# A nanobody against the C-terminal domain of ParB

The target was a centromere-binding protein ParB C-terminal domain-containing protein from Mycobacteriaceae.

Target sequence: MIQSSKDVRMAQSDRISADILLSLPVELKERMVNTITWTRPYTGISHQQKFIRKAITDLCDRFEEEFNAGEAFEPGAVIPDE

Starting nanobody, numbered sequentially along the chain: EVQLVESGGGLVQPGGSLRLSCAASGRTDRIDDNGWFRQAPGKGRELVASIDDLDKKIYYPDSVEGRFTISRDNAKRMVYLQMNSLRAEDTAVYYCAADDYTKSSSGFDYWGQGTQVTVSS

All structures here were modeled, and every binding outcome is a prediction drawn from those models rather than a measurement.

## The CDR2 and CDR3 contacts

The first design combined S50Y and S104M on the binder. S50 in CDR2 had hydrogen-bonded to target S46, and S104 in CDR3 to target D58 and D61. Predicted binding was far down against the starting nanobody, which remained the running best. No reliable pose emerged. Both replacements put bulk where a small hydroxyl had served, so either could have been responsible.

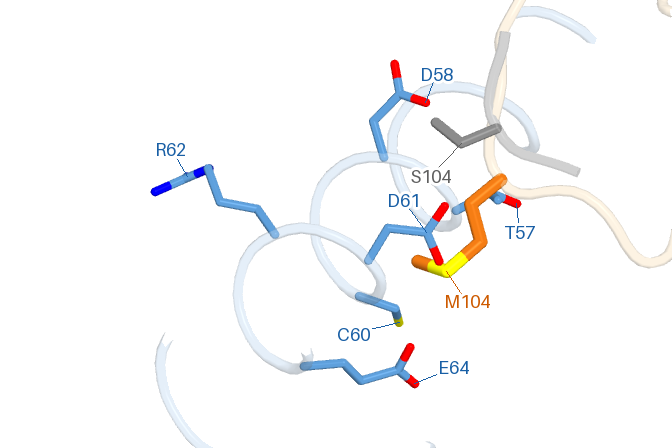
S104M laid onto the earlier pose near target D58 and D61, with the old side chain gray, the new one orange and target residues blue. Here and below, any dashes link polar atoms that lie close in one sampled model; the text goes by what most predictions agree on, which may be fewer bonds.

Next came L54G and K57Y, where the binder's leucine had rested on target R53 and its lysine on target H47. Predicted affinity was roughly maintained, and the running best stood. Y57 still lay against H47, while G54 made no lasting contact. The pose shifted, costing binder D33, D52 and D55 their salt bridges, but new contacts with target H47, K50 and K54 may have compensated.

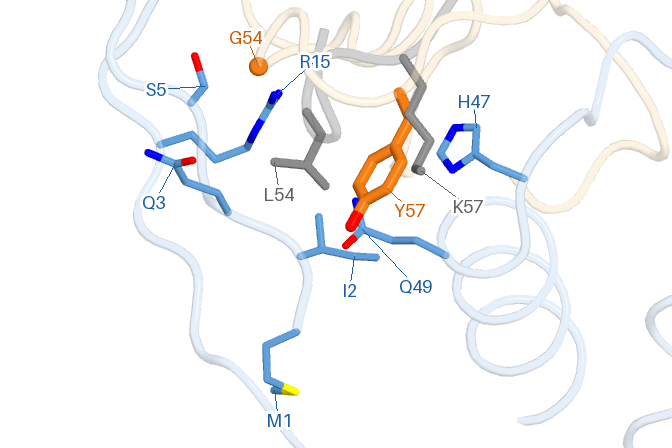
K57Y and L54G, with target R15, H47 and Q49.

S105G and F108Y both fell in CDR3, where S105 had hydrogen-bonded to target K54 and F108 had leaned on target G44. The pair was worth a look, because it improved predicted binding, and it became the running best. Y108 kept the packing and added a hydrogen bond to the backbone of G44, while G105 bonded through its own backbone to target D58. A backbone bond to K54 passed from binder G107 to K103. The tyrosine hydroxyl and a more pliable loop could each have helped.

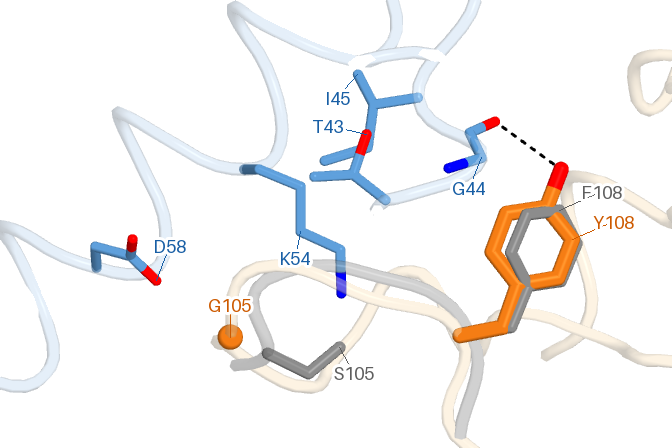
F108Y and S105G, with target G44, K54 and D58.

## CDR1, CDR2 and the target's basic side chains

D32Y and S50H replaced the binder aspartate that bridged target K50 and R53, and the serine bonded to target S46. For this variant, the interface was predicted to bind far worse, and no convincing pose was found. Tyrosine cannot pair with those positive charges as a carboxylate does, and histidine may have crowded the serine's site.

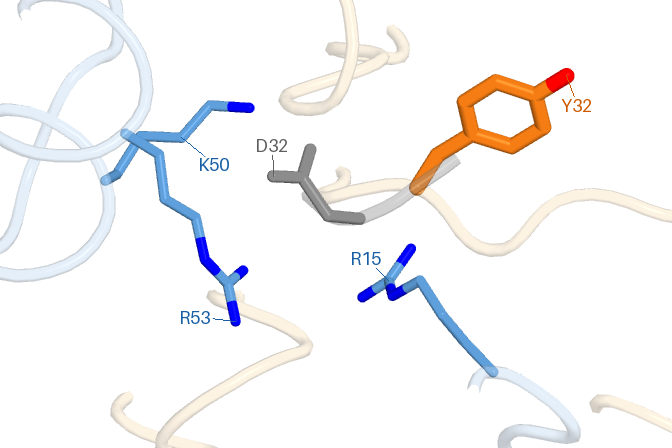
D32Y laid onto the earlier pose, with target R15, K50 and R53.

L54V and D55R changed binder residues that, in the running best, only grazed target Q12. Computed binding was sharply down. V54 brushed target R15, R55 found no stable partner, and binder D32 stopped packing against target K50. These small changes hardly explained the drop, though adding an arginine near a basic surface may have been unfavorable.

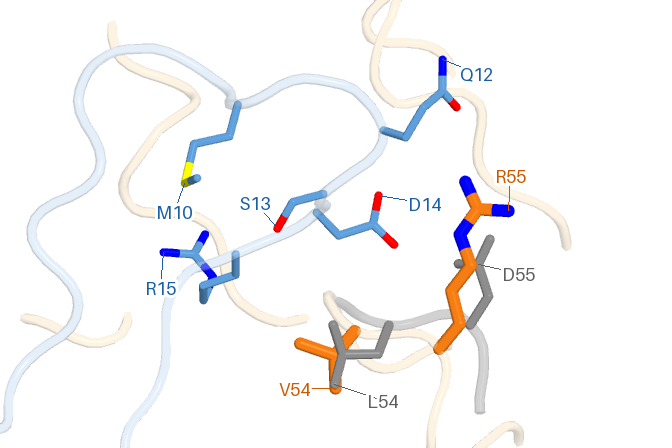
L54V and D55R, with target Q12, D14 and R15.

D52E and L54R also altered light contacts, from binder D52 to target H47 and from L54 to target Q12. Relative to the running best, predicted affinity decreased greatly, and the model gave no dependable pose. The longer acid might have fitted poorly, or the arginine might have been repelled by target R15 and R53.

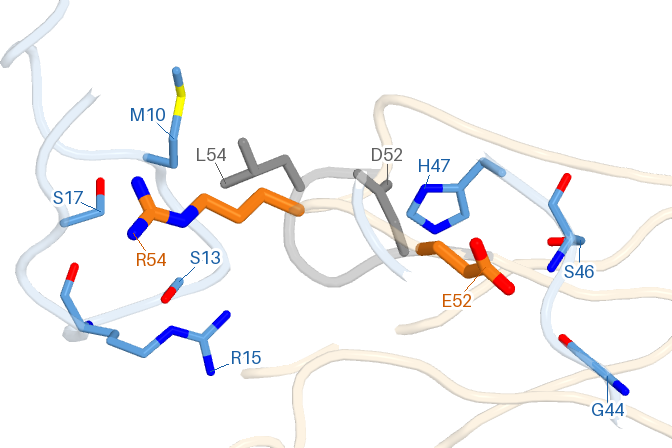
D52E and L54R laid onto the earlier pose, with target R15, S46 and H47.

S50N and D53E were chemically modest replacements. Binder S50 had its bond to target S46, and D53 formed salt bridges with target R15 and R53. The pair was notable for severely impairing predicted binding. The complex had no trustworthy pose. Since polarity and charge were preserved, side-chain size seemed the likelier problem.

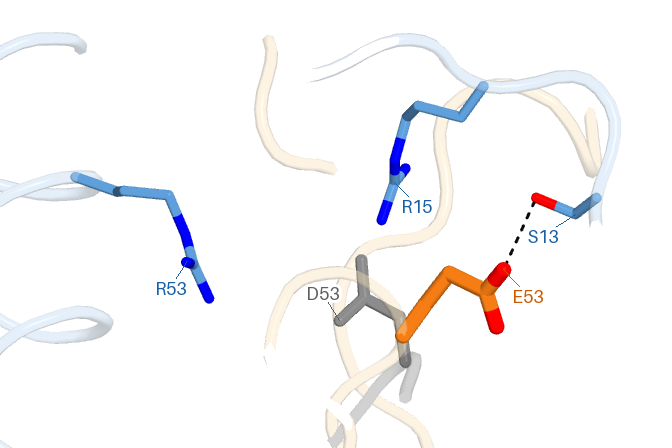
D53E, with target S13, R15 and R53.

D32S was paired with T102Q. Binder D32 had bridged target K50 and R53, whereas T102 had scarcely reached target T57. The modeled interface bound much worse, with no well-defined pose. Losing the carboxylate was the more obvious suspect, since both a large and a small neutral residue at 32 had now accompanied a steep fall.

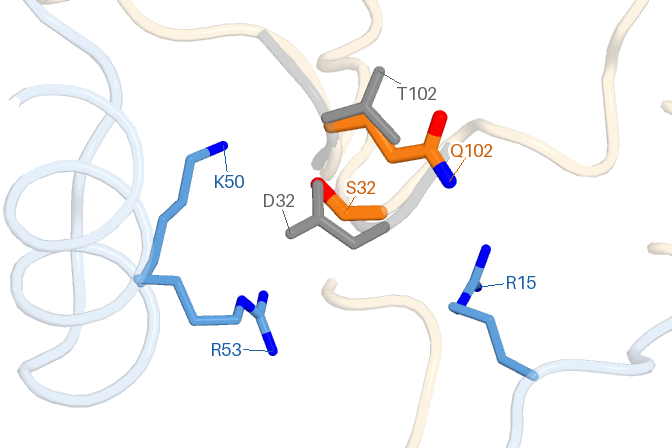
D32S and T102Q, with target R15, K50 and R53.

D53L and G105L put leucines in place of the binder aspartate bridging target R15 and R53 and the glycine whose backbone bonded to target D58. Predicted binding was far below the running best. With no credible pose to inspect, lost charge pairing could not be separated from crowding in CDR3.

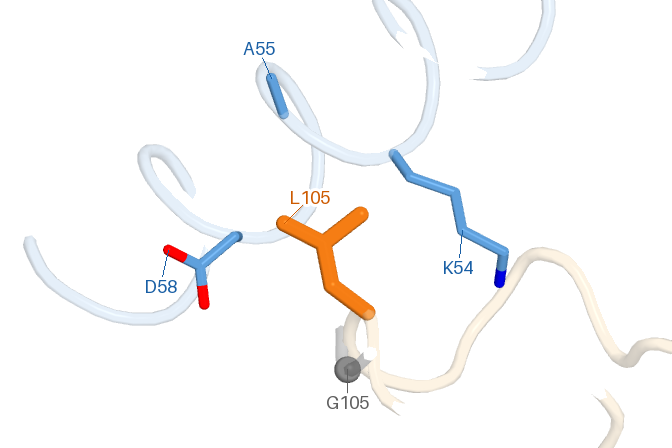
G105L, with target K54, A55 and D58.

## Charged positions across the loops

In the design with K56D and D109S, the binder's lysine had had no consistent partner, while its aspartate had formed a salt bridge with target K54. Predicted affinity increased, and both replacements were carried forward. D56 just reached target R9, and S109 made no lasting contact. Elsewhere, binder F37 packed against target T43 and G107 regained its backbone bond to K54. Reversing the charge at 56 may have suited the basic surroundings, or removing the acid at 109 may have let CDR3 settle.

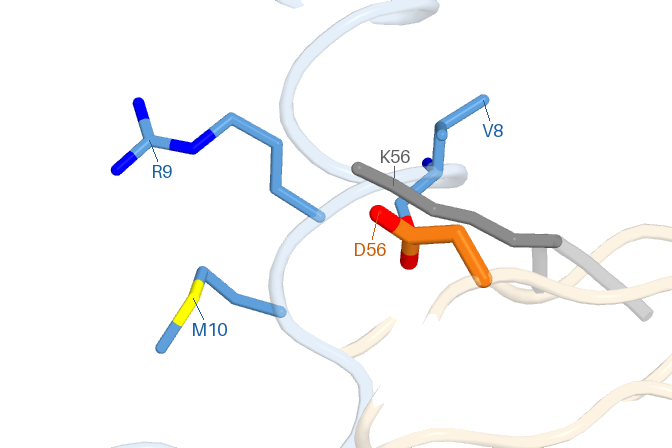
K56D, with target V8, R9 and M10.

D33L and D53L followed. In the running best, binder D33 lay against target K50 and bridged target R53, and D53 bridged target R15. The combination deserved attention because it improved predicted binding, becoming the new running best. L33 kept the packing on K50, L53 only skimmed R15, and binder Y59 gained a hydrogen bond to target R40. Leucine can lie along the aliphatic stem of a lysine, and those salt bridges may barely have repaid the cost of desolvating the acids. D53L was evidently tolerable here, which cast suspicion on G105L in the earlier pairing.

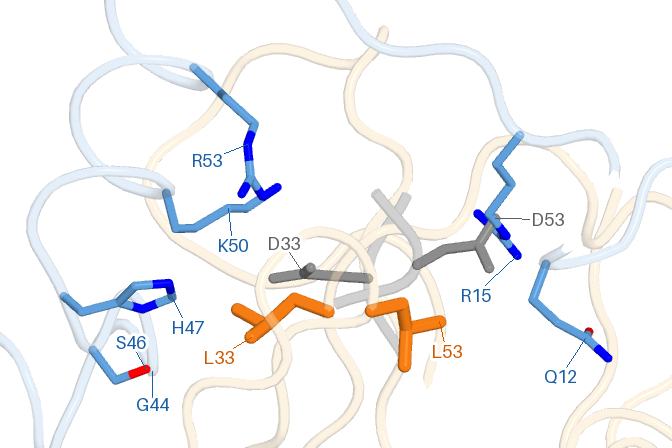
D33L and D53L, with target R15, K50 and R53.

## Around target S46, H47 and the K54 helix

D52E was then combined with G105W. Binder D52 by now hydrogen-bonded to target H47 and bridged target R53, and G105 held its backbone bond to target D58. This interface was predicted to bind far worse. E52 bonded to target S46 and the H47 backbone but lost the salt bridge, while W105 kept the D58 bond and pressed against target T43, I45 and K54. The pose shifted, breaking the bonds from binder D55 to target Q49 and from G107 to K54. The larger side chains probably made their contacts at the expense of the overall fit.

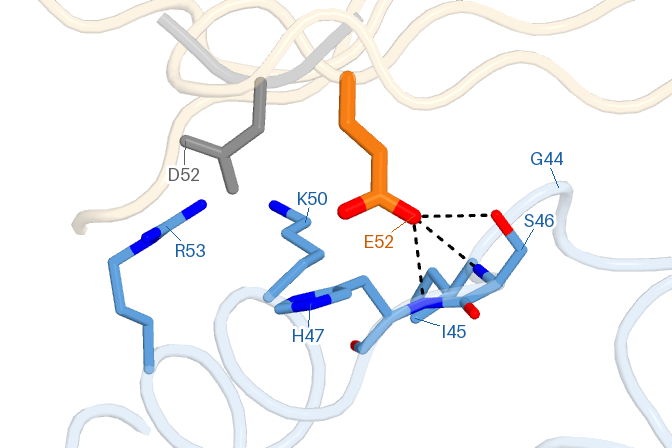
D52E, with target S46, H47 and R53.

I31Q and G105K changed binder residues that bonded through their backbones, to target R15 and D58 respectively. Computed binding was steeply down, and no pose could be trusted. Leucine, tryptophan and lysine at 105 had all accompanied large losses, suggesting little room there. Lysine would also have brought a like charge toward target K54.

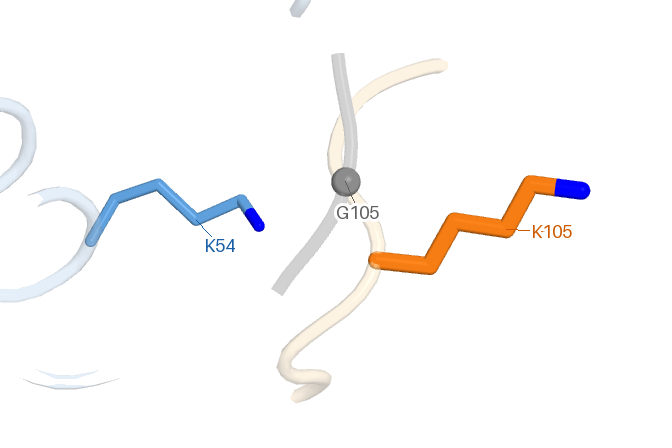
G105K, with target K54.

S50G and Y59R addressed the binder residues against target S46. S50 hydrogen-bonded to it, while Y59 packed against both S46 and target R40 and hydrogen-bonded to the latter. Predicted affinity decreased greatly, again without a reliable pose. Glycine offered no hydroxyl, and arginine would have faced another arginine, so both were plausible causes.

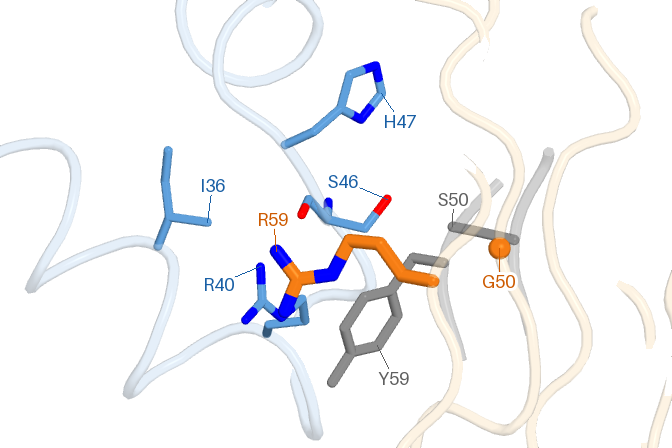
Y59R and S50G laid onto the earlier pose, with target R40, S46 and H47.

S104I and S106G returned to CDR3. S104 had sat against target D58 and hydrogen-bonded to target D61, while S106 had lightly touched target T43 and I45. The pair was instructive in that it greatly impaired predicted binding. I104 packed against target T57, D58 and D61 but could not make the hydrogen bond, and G106 merely brushed T43. As with methionine earlier, a nonpolar side chain at 104 seemed a poor match for the carboxylates, though the added glycine may also have loosened the loop.

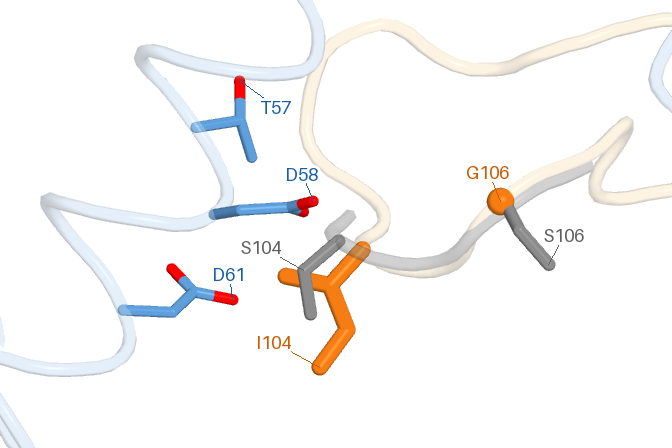
S104I and S106G, with target T57, D58 and D61.

I31L and D52G replaced the binder isoleucine whose backbone bonded to target R15 and the aspartate holding target H47 and R53. The modeled interface bound much worse. The nanobody took up a different pose, with L31 making no steady contact and G52 just reaching target R40. With the glutamate variants, this suggested that aspartate's charge and reach at 52 helped set the orientation, although I31L could have contributed.

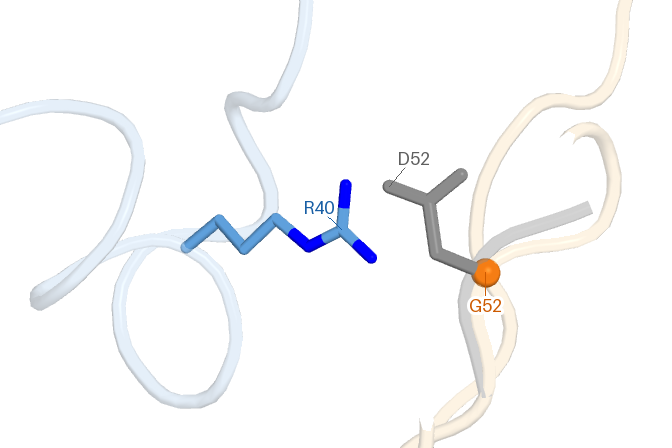
D52G, with the old binder laid onto the new pose and target R40 drawn.

K57Q came with G107W. Binder K57 had rested on target H47, and G107 had a backbone bond to target K54. Predicted binding was far down against the running best. Q57 still lay on H47, and W107 traded the backbone bond for packing against target T43, I45 and K54. Binder L47 lost its backbone bond to target P41, and D52 its packing on H47. Since position 57 had tolerated tyrosine, the likelier cause was the tryptophan wedging the surfaces apart.

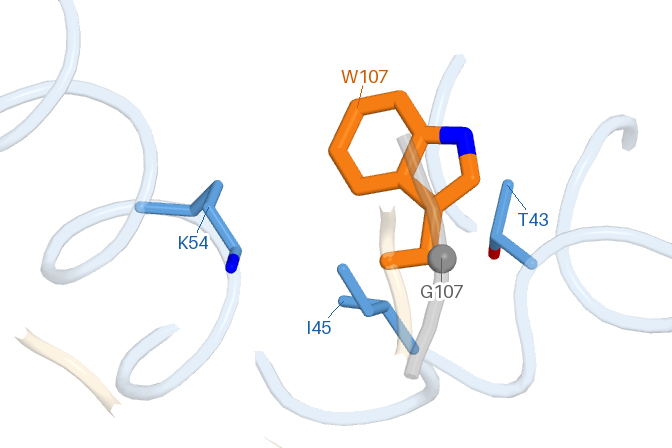
G107W, with target T43, I45 and K54.

## The contacts with target Q49 and K50

L33T and D55L exchanged polar and nonpolar character. Binder L33 had packed against target K50, while D55 had hydrogen-bonded to target H47 and Q49 and bridged target R53. Predicted affinity was about the same, so the running best was retained. T33 hydrogen-bonded to K50, and L55 kept only packing against Q49. Either the changes offset each other or the polar contacts of D55 contributed little.

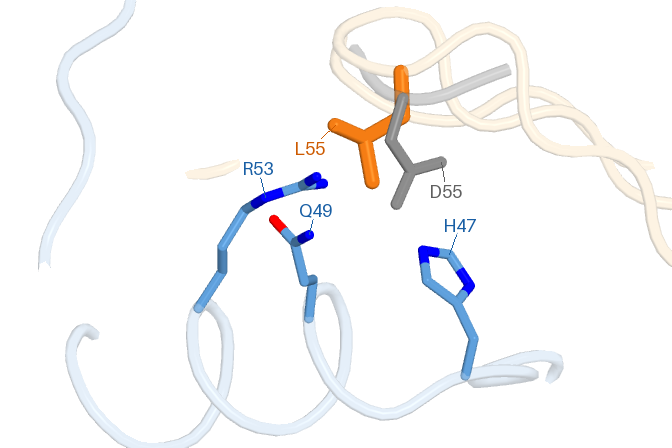
D55L, with target H47, Q49 and R53.

L33E and D55S revisited the same binder positions, the leucine on target K50 and the aspartate among target H47, Q49 and R53. This pair was informative because it scarcely moved predicted binding, and it was not kept. E33 packed against K50 and hydrogen-bonded to H47, binder D52 lost its own bond to H47, and S55 hardly reached Q49. Both positions appeared fairly accommodating.

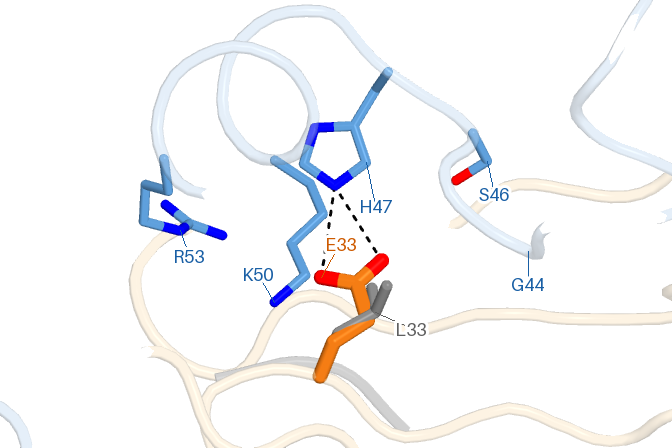
L33E, with target H47, K50 and R53.

## What this target wants from a binder

The best design overall carried D33L, D53L, K56D, S105G, F108Y and D109S. It was predicted to bind far better than the starting nanobody, with moderate confidence in the modeled interface.

Final sequence: EVQLVESGGGLVQPGGSLRLSCAASGRTDRIDLNGWFRQAPGKGRELVASIDLLDDKIYYPDSVEGRFTISRDNAKRMVYLQMNSLRAEDTAVYYCAADDYTKSGSGYSYWGQGTQVTVSS

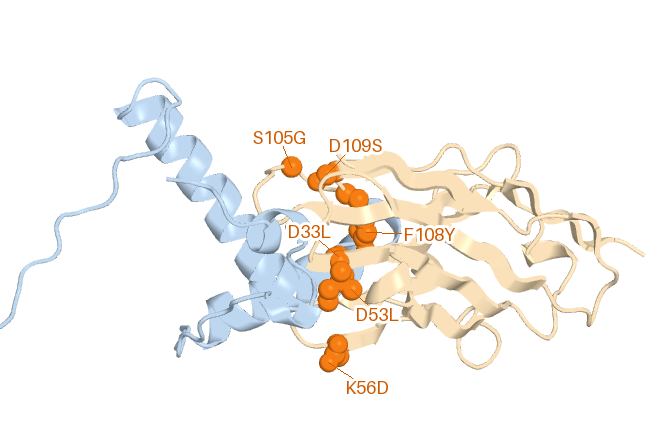
The whole final complex, with the target pale blue, the binder pale orange and side chains that differ from the start as orange spheres.

Because replacements always came in pairs, the preferences at single positions remain inferences. The predictions favor binder aspartates at 32 and 52 facing target K50 and R53, with D52 also holding target H47. Binder D99, never varied, bridged target K50 and K54. Not every acid was needed, since the best design had leucines at 33 and 53 and serine at 109.

Around the target's R40 to H47 stretch, the models favor binder serine at 50 for target S46, tyrosine at 59 for target R40, and tyrosine at 108 for the G44 backbone. Framework F37 and L47 supplied nonpolar packing alongside. Against target K54, D58 and D61, they favor a compact CDR3 that bonds through its backbone, with glycines at 105 and 107 and serine at 104. Binder positions 33, 55 and 57 allowed more variety.

The predictions argue against bulk at binder 105 or 107, nonpolar side chains at 104, any of the tested departures from I31, D32, S50 and D52, and new positive charges facing the target's lysines and arginines.